Q: What is the target, and where is the site?

A: It is the C-terminal domain-containing protein annotated as an extracellular endo-alpha-(1->5)-L-arabinanase from Gammaproteobacteria, possibly just one domain of it. The site spans a largely hydrophobic face of strands and the charged loops around it.

Q: The target sequence is MKKALTILLSMLLAGIAHGADLSSASLSGKWTFTHMILDGEKTVPVNLGMEFLPSGEVVNYSRAGKEKNRGNYVIDQGVITYTDKRGPQRWEVKQFDGDTLIVDHKGAEMFFTRP

The starting binder, a nanobody, is QVQLQESGGGLVQAGGSLTLSCAVSGLTSSIGNVGWFRQAPGKEREFVAAIDWDDGEPYYTDSVKGRFTISRDNAKNTVFLQMNSLKPEDTAVYYCAAMKKDFPFMFTDQVVYDYWGQGTQVTVSS

Computed backbone of the complex, before any changes:
Amino acid sequence: MKKALTILLSMLLAGIAHGADLSSASLSGKWTFTHMILDGEKTVPVNLGMEFLPSGEVVNYSRAGKEKNRGNYVIDQGVITYTDKRGPQRWEVKQFDGDTLIVDHKGAEMFFTRP
Amino acid sequence: QVQLQESGGGLVQAGGSLTLSCAVSGLTSSIGNVGWFRQAPGKEREFVAAIDWDDGEPYYTDSVKGRFTISRDNAKNTVFLQMNSLKPEDTAVYYCAAMKKDFPFMFTDQVVYDYWGQGTQVTVSS
Repeated sequence: MKKALTILLSMLLAGIAHGADLSSASLSGKWTFTHMILDGEKTVPVNLGMEFLPSGEVVNYSRAGKEKNRGNYVIDQGVITYTDKRGPQRWEVKQFDGDTLIVDHKGAEMFFTRP
Repeated sequence: QVQLQESGGGLVQAGGSLTLSCAVSGLTSSIGNVGWFRQAPGKEREFVAAIDWDDGEPYYTDSVKGRFTISRDNAKNTVFLQMNSLKPEDTAVYYCAAMKKDFPFMFTDQVVYDYWGQGTQVTVSS
């Protein structure tokens, strides 16, 4: 009974989340913002490090790997609201599987991978 | 809703100095970064330097590091590019550009810059 329930729950979660459920726990850790695609056509390389903390903070790293500044994030139903000195921004999650994150922000698709 | 006007271009001898100015007007609260691009004859427009509009953090392309300084007058909505130790390779039309706060990061690709000035010529003679 316990093992059968576990298998069913695992299959249900995989079907719901396009891989994994997005949460502070599953998002936490280091990511590389590799690039973005503007208007479905223009690829813009970025290659910046970011780290999402369980506290709700985001650490932004310079290209040399040094902490540069911090922002904050909140997750609500497939939206990451990222906030820093420039104000809040809504990142609509298009894909998340724990190792790949793709968000849309105002028509730009922003691509993140684990280092 | 944002206008940019460059000034300060001209002719200068190699090894000399020049300061460019970019006056920013309009809806300046919407600006994330202000930067300088340059275009030499027959070449693509390339990134030179940018400054975070809010905290003044600068970024430079490698070929100008240590020679160029970007700064902002917080009270006057003006960005400066101090160019020292000028070389003939620095000859170009210099454009001021601004990007909206739509993106949280400093970008060096011109495609993300929404507003552009008309350019100012810098000529560095041997």

How should I read the steps?

A: Structures and effects alike come from prediction, so real binding may differ. Numbering runs sequentially along each chain. Changes are always in the binder, and the residues they touch are the target's. Each step is compared with the reference, the best design so far.

Q: Start with Tyr59Phe + Phe103Tyr + Phe107Gln. Tyr59 grazes the target's Arg63; Phe103 rests on Met36, His105 and Ala108; Phe107 on Phe33, Met36 and Val46. Does this affect binding at all?

A: Yes, predicted binding strengthens, making this the reference. Phe59 lies against the target's Val46 and Arg63, Tyr103 adds a hydrogen bond to the Lys106 backbone, and Gln107 bonds to Thr43. Those polar links may help, but no change can be credited alone.

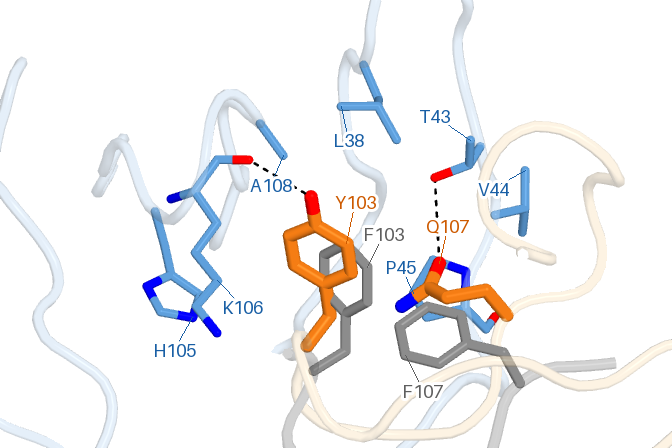
Phe103Tyr and Phe107Gln near the target's Thr43, His105 and Lys106, with old side chains gray, new ones orange and target residues blue. The close-ups each come from a single predicted structure, whose polar contacts are dashed; only those that persist from model to model count as bonds in the text.

Q: Tyr103 touches the target's Met36, Leu38, His105, Lys106 and Ala108, and its backbone bonds to Arg86. Does binding rise after Tyr103His?

A: No, it is predicted to fall sharply, with no reliable pose. Histidine is probably too small and polar to fill this spot.

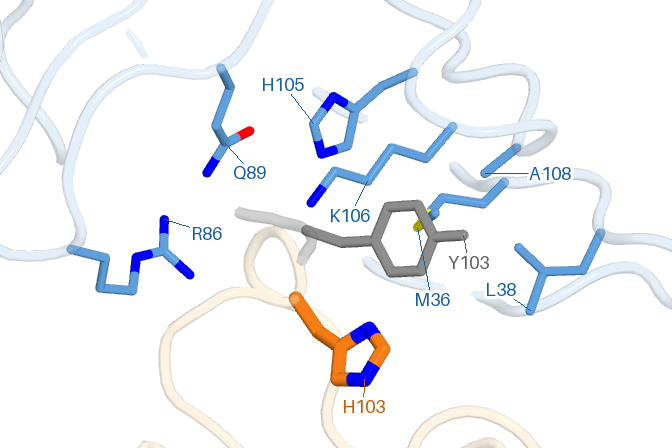
Tyr103His beside the target's Met36, His105 and Lys106.

Q: Should Tyr103Ile, at that same spot, be avoided?

A: Yes, modelled binding drops steeply and the pose is uncertain. Hydrophobicity alone seems insufficient: branched isoleucine lacks the ring's flat face and reach.

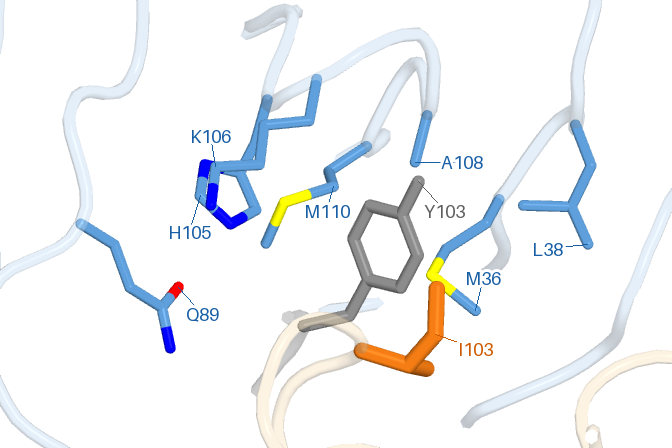
Tyr103Ile among the target's Met36, His105 and Ala108.

Q: Ser29 has no lasting contact, while Pro104 sits against the target's Phe33 and Met110. How would binding shift with Ser29Glu + Pro104Ser?

A: It would likely weaken greatly, and no convincing pose emerges. Proline may both stiffen the CDR3 loop and cover nonpolar surface, though Glu29 could share the blame.

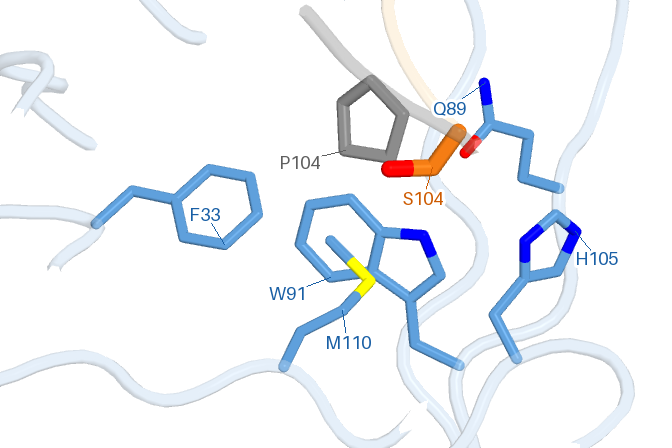
Pro104Ser near the target's Phe33, Trp91 and Met110.

Q: Phe105 nestles among the target's Phe33, Leu48, Met50 and Asn60. Up, down or flat after Phe105Tyr?

A: Down, by prediction. Tyr105 keeps Phe33 and Leu48 but loses Met50 and Asn60. The hydroxyl probably fits poorly in this greasy pocket.

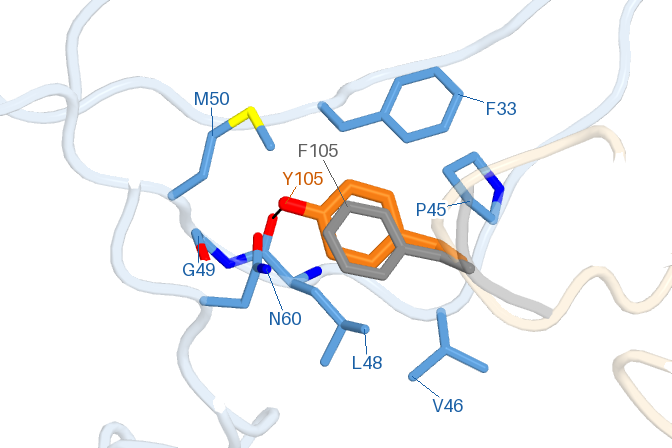
Phe105Tyr with the target's Phe33, Leu48 and Met50.

Q: Tyr103 lies by the target's His105, and Met106 touches Val46, with a bond between their backbones. Is Tyr103Gly + Met106Phe predicted to strengthen or weaken binding?

A: To weaken it severely, with no trustworthy pose. Glycine removes the ring and may loosen the loop; the effect of Phe106 cannot be separated.

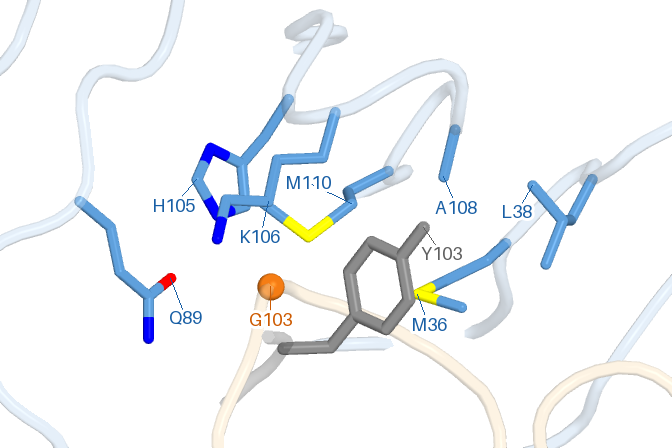
Tyr103Gly, laid onto the reference pose, near the target's Met36 and His105.

Q: Gly32 just reaches the target's Arg86, and Val111 skims Leu38, Asp39, Glu41 and Thr43. Does Gly32Ser + Val111Ala do anything?

A: Yes, computed binding strengthens greatly, and this becomes the reference. Ser32 still only brushes Arg86, but Ala111 settles against Leu38 and Asp39, and the binder's Phe47 and Phe59 gain contact with the target's Val44. A smaller side chain may allow a closer approach, though serine could also contribute.

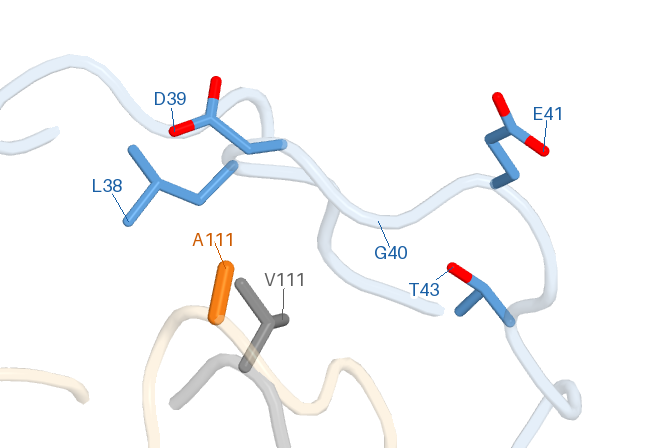
Val111Ala beside the target's Leu38, Asp39 and Glu41.

Q: Glu57 touches the target's Ser62, bonds to the Arg63 backbone and forms a salt bridge with Lys68. Thr108 touches Val44 and bonds to its backbone. Does binding rise with Glu57Gln + Thr108Ser?

A: No, the prediction falls heavily and the pose is unreliable. Glutamine gives up the charge and serine a methyl group; either loss could matter.

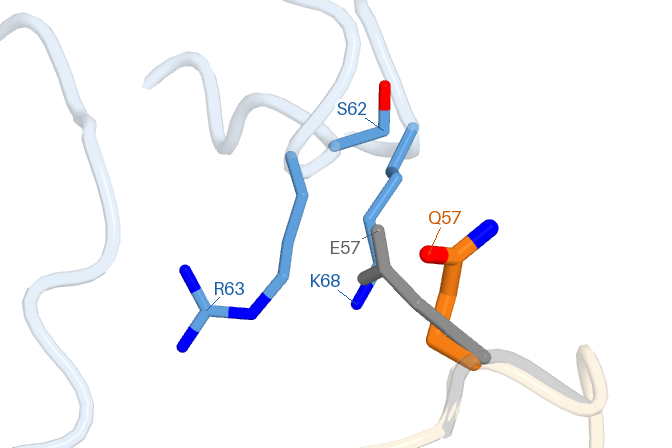
Glu57Gln, laid onto the reference pose, near the target's Ser62, Arg63 and Lys68.

Q: Lys101 leans on the target's Arg86, and Tyr103 bonds to the Lys106 backbone. Should Lys101Asn + Tyr103Phe be avoided?

A: Yes, expected binding drops a long way. Asn101 still meets Arg86, but the pose shifts and Phe103 bonds to neither Lys106 nor Arg86. The hydroxyl may help fix the loop, although it isn't removed alone.

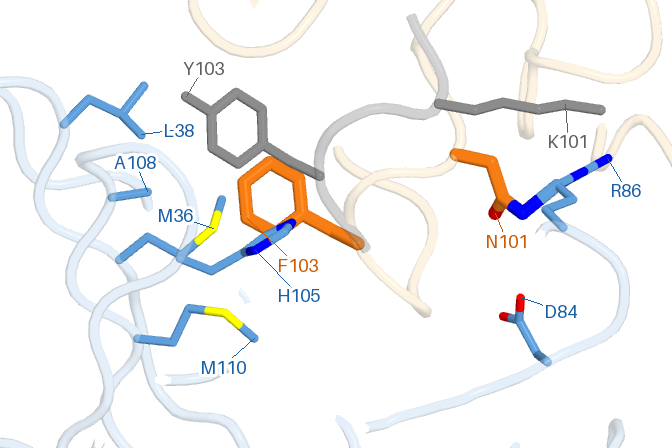
Tyr103Phe and Lys101Asn near the target's Met36, Arg86 and His105.

Q: Asp109 hydrogen-bonds to the target's backbone at Leu38, Asp39 and Gly40. How would Asp109Asn shift binding?

A: It would probably strengthen, so this is the new reference. Asn109 bonds to the Met36 backbone instead. An amide can donate hydrogen bonds as well as accept them, and being neutral may suit the target's nearby Asp39 and Glu41.

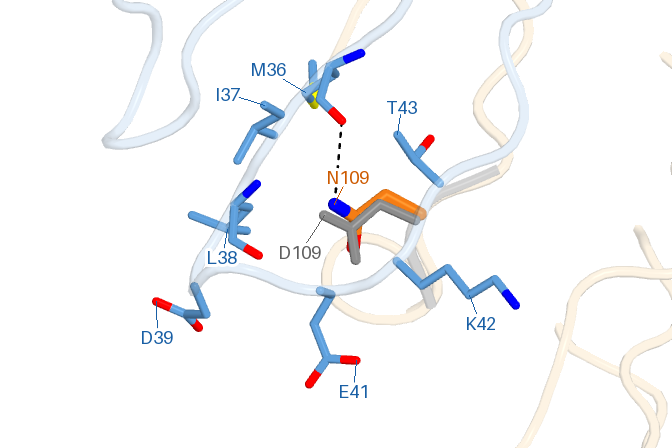
Asp109Asn alongside the target's Met36, Asp39 and Glu41.

Q: Met99 grazes the target's Arg86, and Val112 grazes Met36 and Leu38. Up, down or flat with Met99Leu + Val112Gly?

A: Down in the model. Leu99 has no lasting contact, Gly112 only brushes Leu38, and the binder's Tyr103 loses its hold on the target's Lys106. These peripheral residues may support the loop's shape.

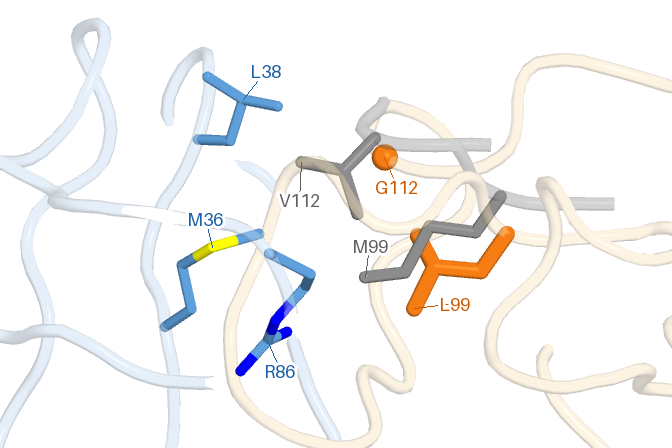
Val112Gly and Met99Leu with the target's Met36, Leu38 and Arg86.

Q: Asp52 forms a salt bridge with the target's Lys68. Is Asp52Phe predicted to strengthen or weaken binding?

A: To weaken it. Phe52 hardly reaches Leu48 and Lys68, and the binder's Phe105 loses Leu48. The ring apparently offers little in exchange for the charge pair.

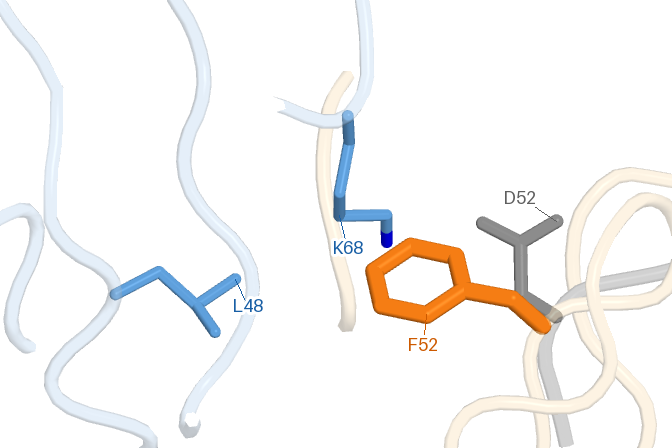
Asp52Phe near the target's Leu48 and Lys68.

Q: Phe59 covers the target's Val44, Val46 and Arg63, while Tyr103 lies against Met36, His105, Lys106 and Ala108. Does Phe59Gln + Tyr103Gln make a difference?

A: Yes, predicted binding is much weaker, without a dependable pose. Flexible amides are probably poor substitutes for rings on these surfaces.

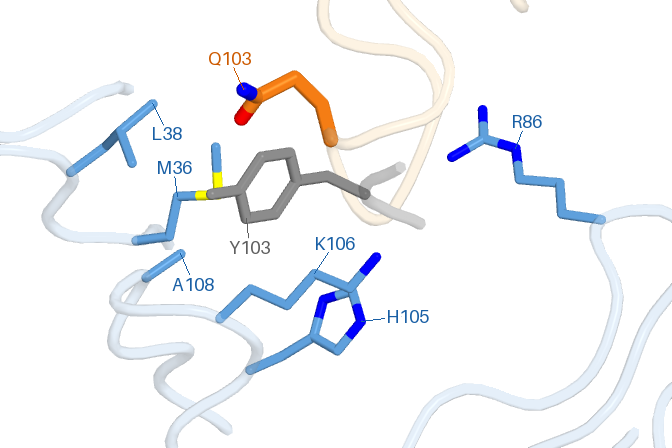
Tyr103Gln by the target's Met36, His105 and Lys106.

Q: Glu57 pairs with the target's Lys68, and Asp102 with Lys106. Does binding rise after Glu57Trp + Asp102His?

A: No, computed binding falls steeply. Trp57 merely skims Lys68, while His102 hydrogen-bonds to Lys106 and keeps its backbone bond to His105. Losing the salt bridges is the likely cost.

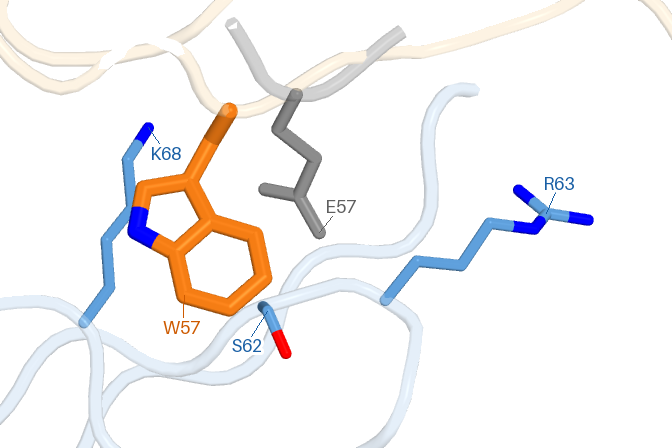
Glu57Trp near the target's Ser62, Arg63 and Lys68.

Q: Pro104 now rests on the target's Gln89, Trp91 and Met110. Should Pro104Arg be avoided?

A: Yes, modelled binding drops sharply. Arg104 leaves Trp91 and Met110 and forms a salt bridge with Asp84, while the binder's Tyr103 loses its bonds to the target's Arg86 and Lys106. The new charge pair seemingly cannot replace proline's shape.

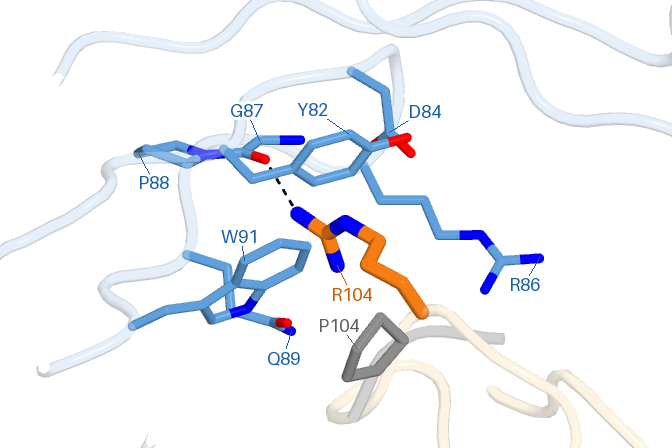
Pro104Arg among the target's Tyr82, Asp84 and Trp91.

Q: With Phe59 on the target's Val44 and Val46, and Tyr103 by His105, how would Phe59Gln + Tyr103Thr shift binding?

A: It would likely weaken greatly, and the pose is doubtful. Threonine's hydroxyl is probably too close to the backbone to mimic tyrosine's, and the ring at 59 is gone too.

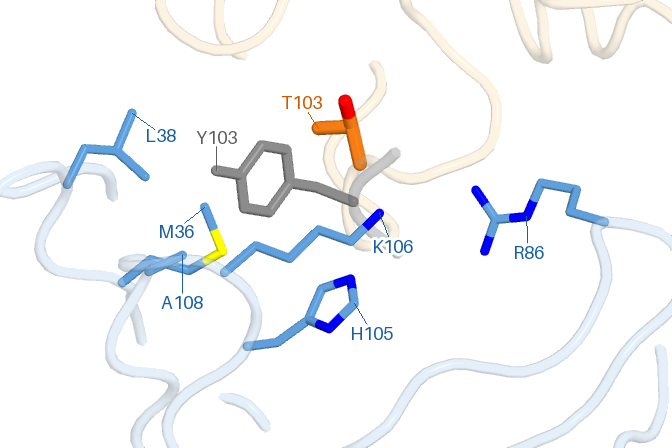
Tyr103Thr near the target's Met36, His105 and Lys106.

Q: Ser32 brushes the target's Arg86, which also bonds to the backbone of the binder's Tyr103. Up, down or flat for Ser32Leu + Tyr103His?

A: Far down, by prediction. Leu32 presses against Arg86, but His103 only grazes Gln89 and His105. Histidine fares badly on its own too, so it is the likelier cause.

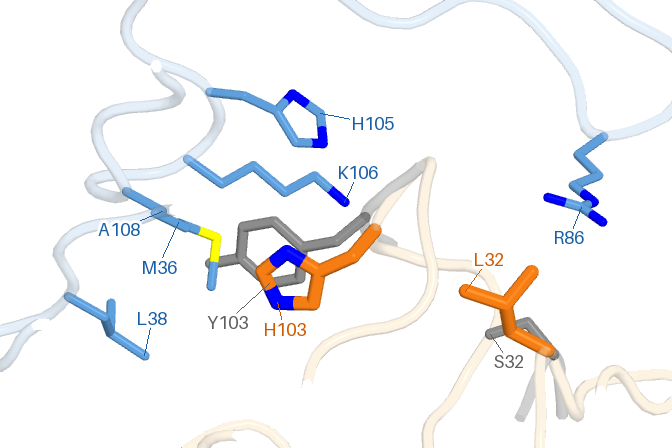
Tyr103His and Ser32Leu with the target's Arg86, His105 and Lys106.

Q: Pro58 skims the target's Arg63, and Phe59 covers Val44, Val46 and Arg63. Is Pro58Thr + Phe59Gln predicted to strengthen or weaken binding?

A: To weaken it greatly. Thr58 still skims Arg63, while Gln59 bonds to Arg63 and the Pro45 backbone but leaves the valines. Nonpolar cover seems more valuable here, though losing proline may also hurt.

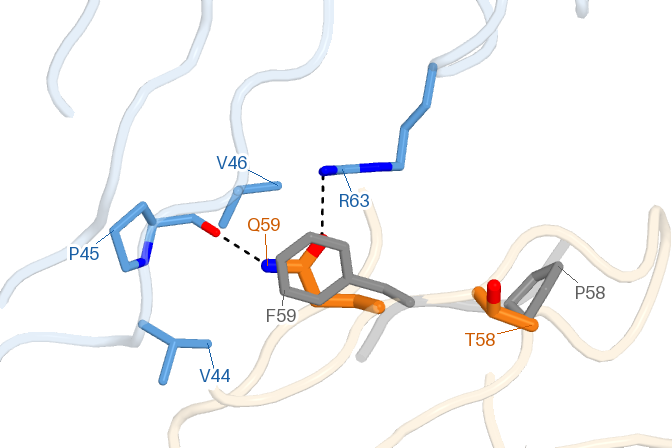
Phe59Gln and Pro58Thr beside the target's Val44, Val46 and Arg63.

Q: Which design is best overall?

A: The one carrying Gly32Ser + Tyr59Phe + Phe103Tyr + Phe107Gln + Asp109Asn + Val111Ala. It is predicted to bind far better than the start, with a confidently modelled interface.

Its sequence is QVQLQESGGGLVQAGGSLTLSCAVSGLTSSISNVGWFRQAPGKEREFVAAIDWDDGEPFYTDSVKGRFTISRDNAKNTVFLQMNSLKPEDTAVYYCAAMKKDYPFMQTNQAVYDYWGQGTQVTVSS

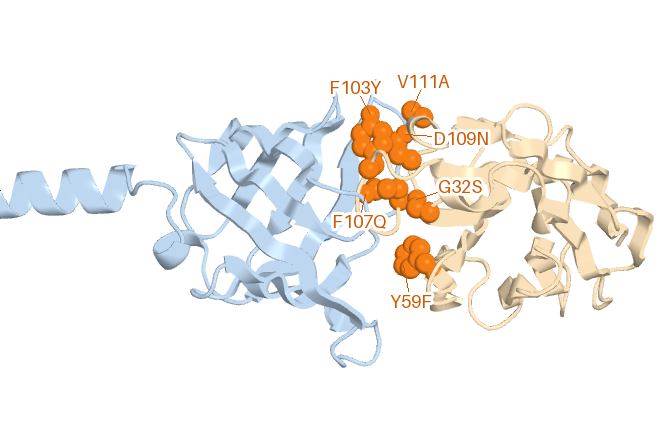
The final complex, with the target pale blue, the binder pale orange and side chains that differ from the start as orange spheres.

Q: What does this target want from a binder?

A: The predictions favor a CDR3 core of Tyr103 reaching the target's Lys106 backbone, Pro104 against Trp91 and Met110, and Phe105 in the pocket by Phe33, Leu48 and Met50. Around it they favor Phe59 over the target's Val44 and Val46, acids at 52 and 57 facing Lys68, and Asp102 facing Lys106. Near the target's acidic loop, neutral Asn109 is preferred, and small Ala111 may be too.

They disfavor histidine or nonaromatic residues at 103, replacing Pro104, adding a hydroxyl at 105, and trading the acids for bulky rings. The support for positions 57, 59, 102 and 111 is less certain, since it comes only from combined changes.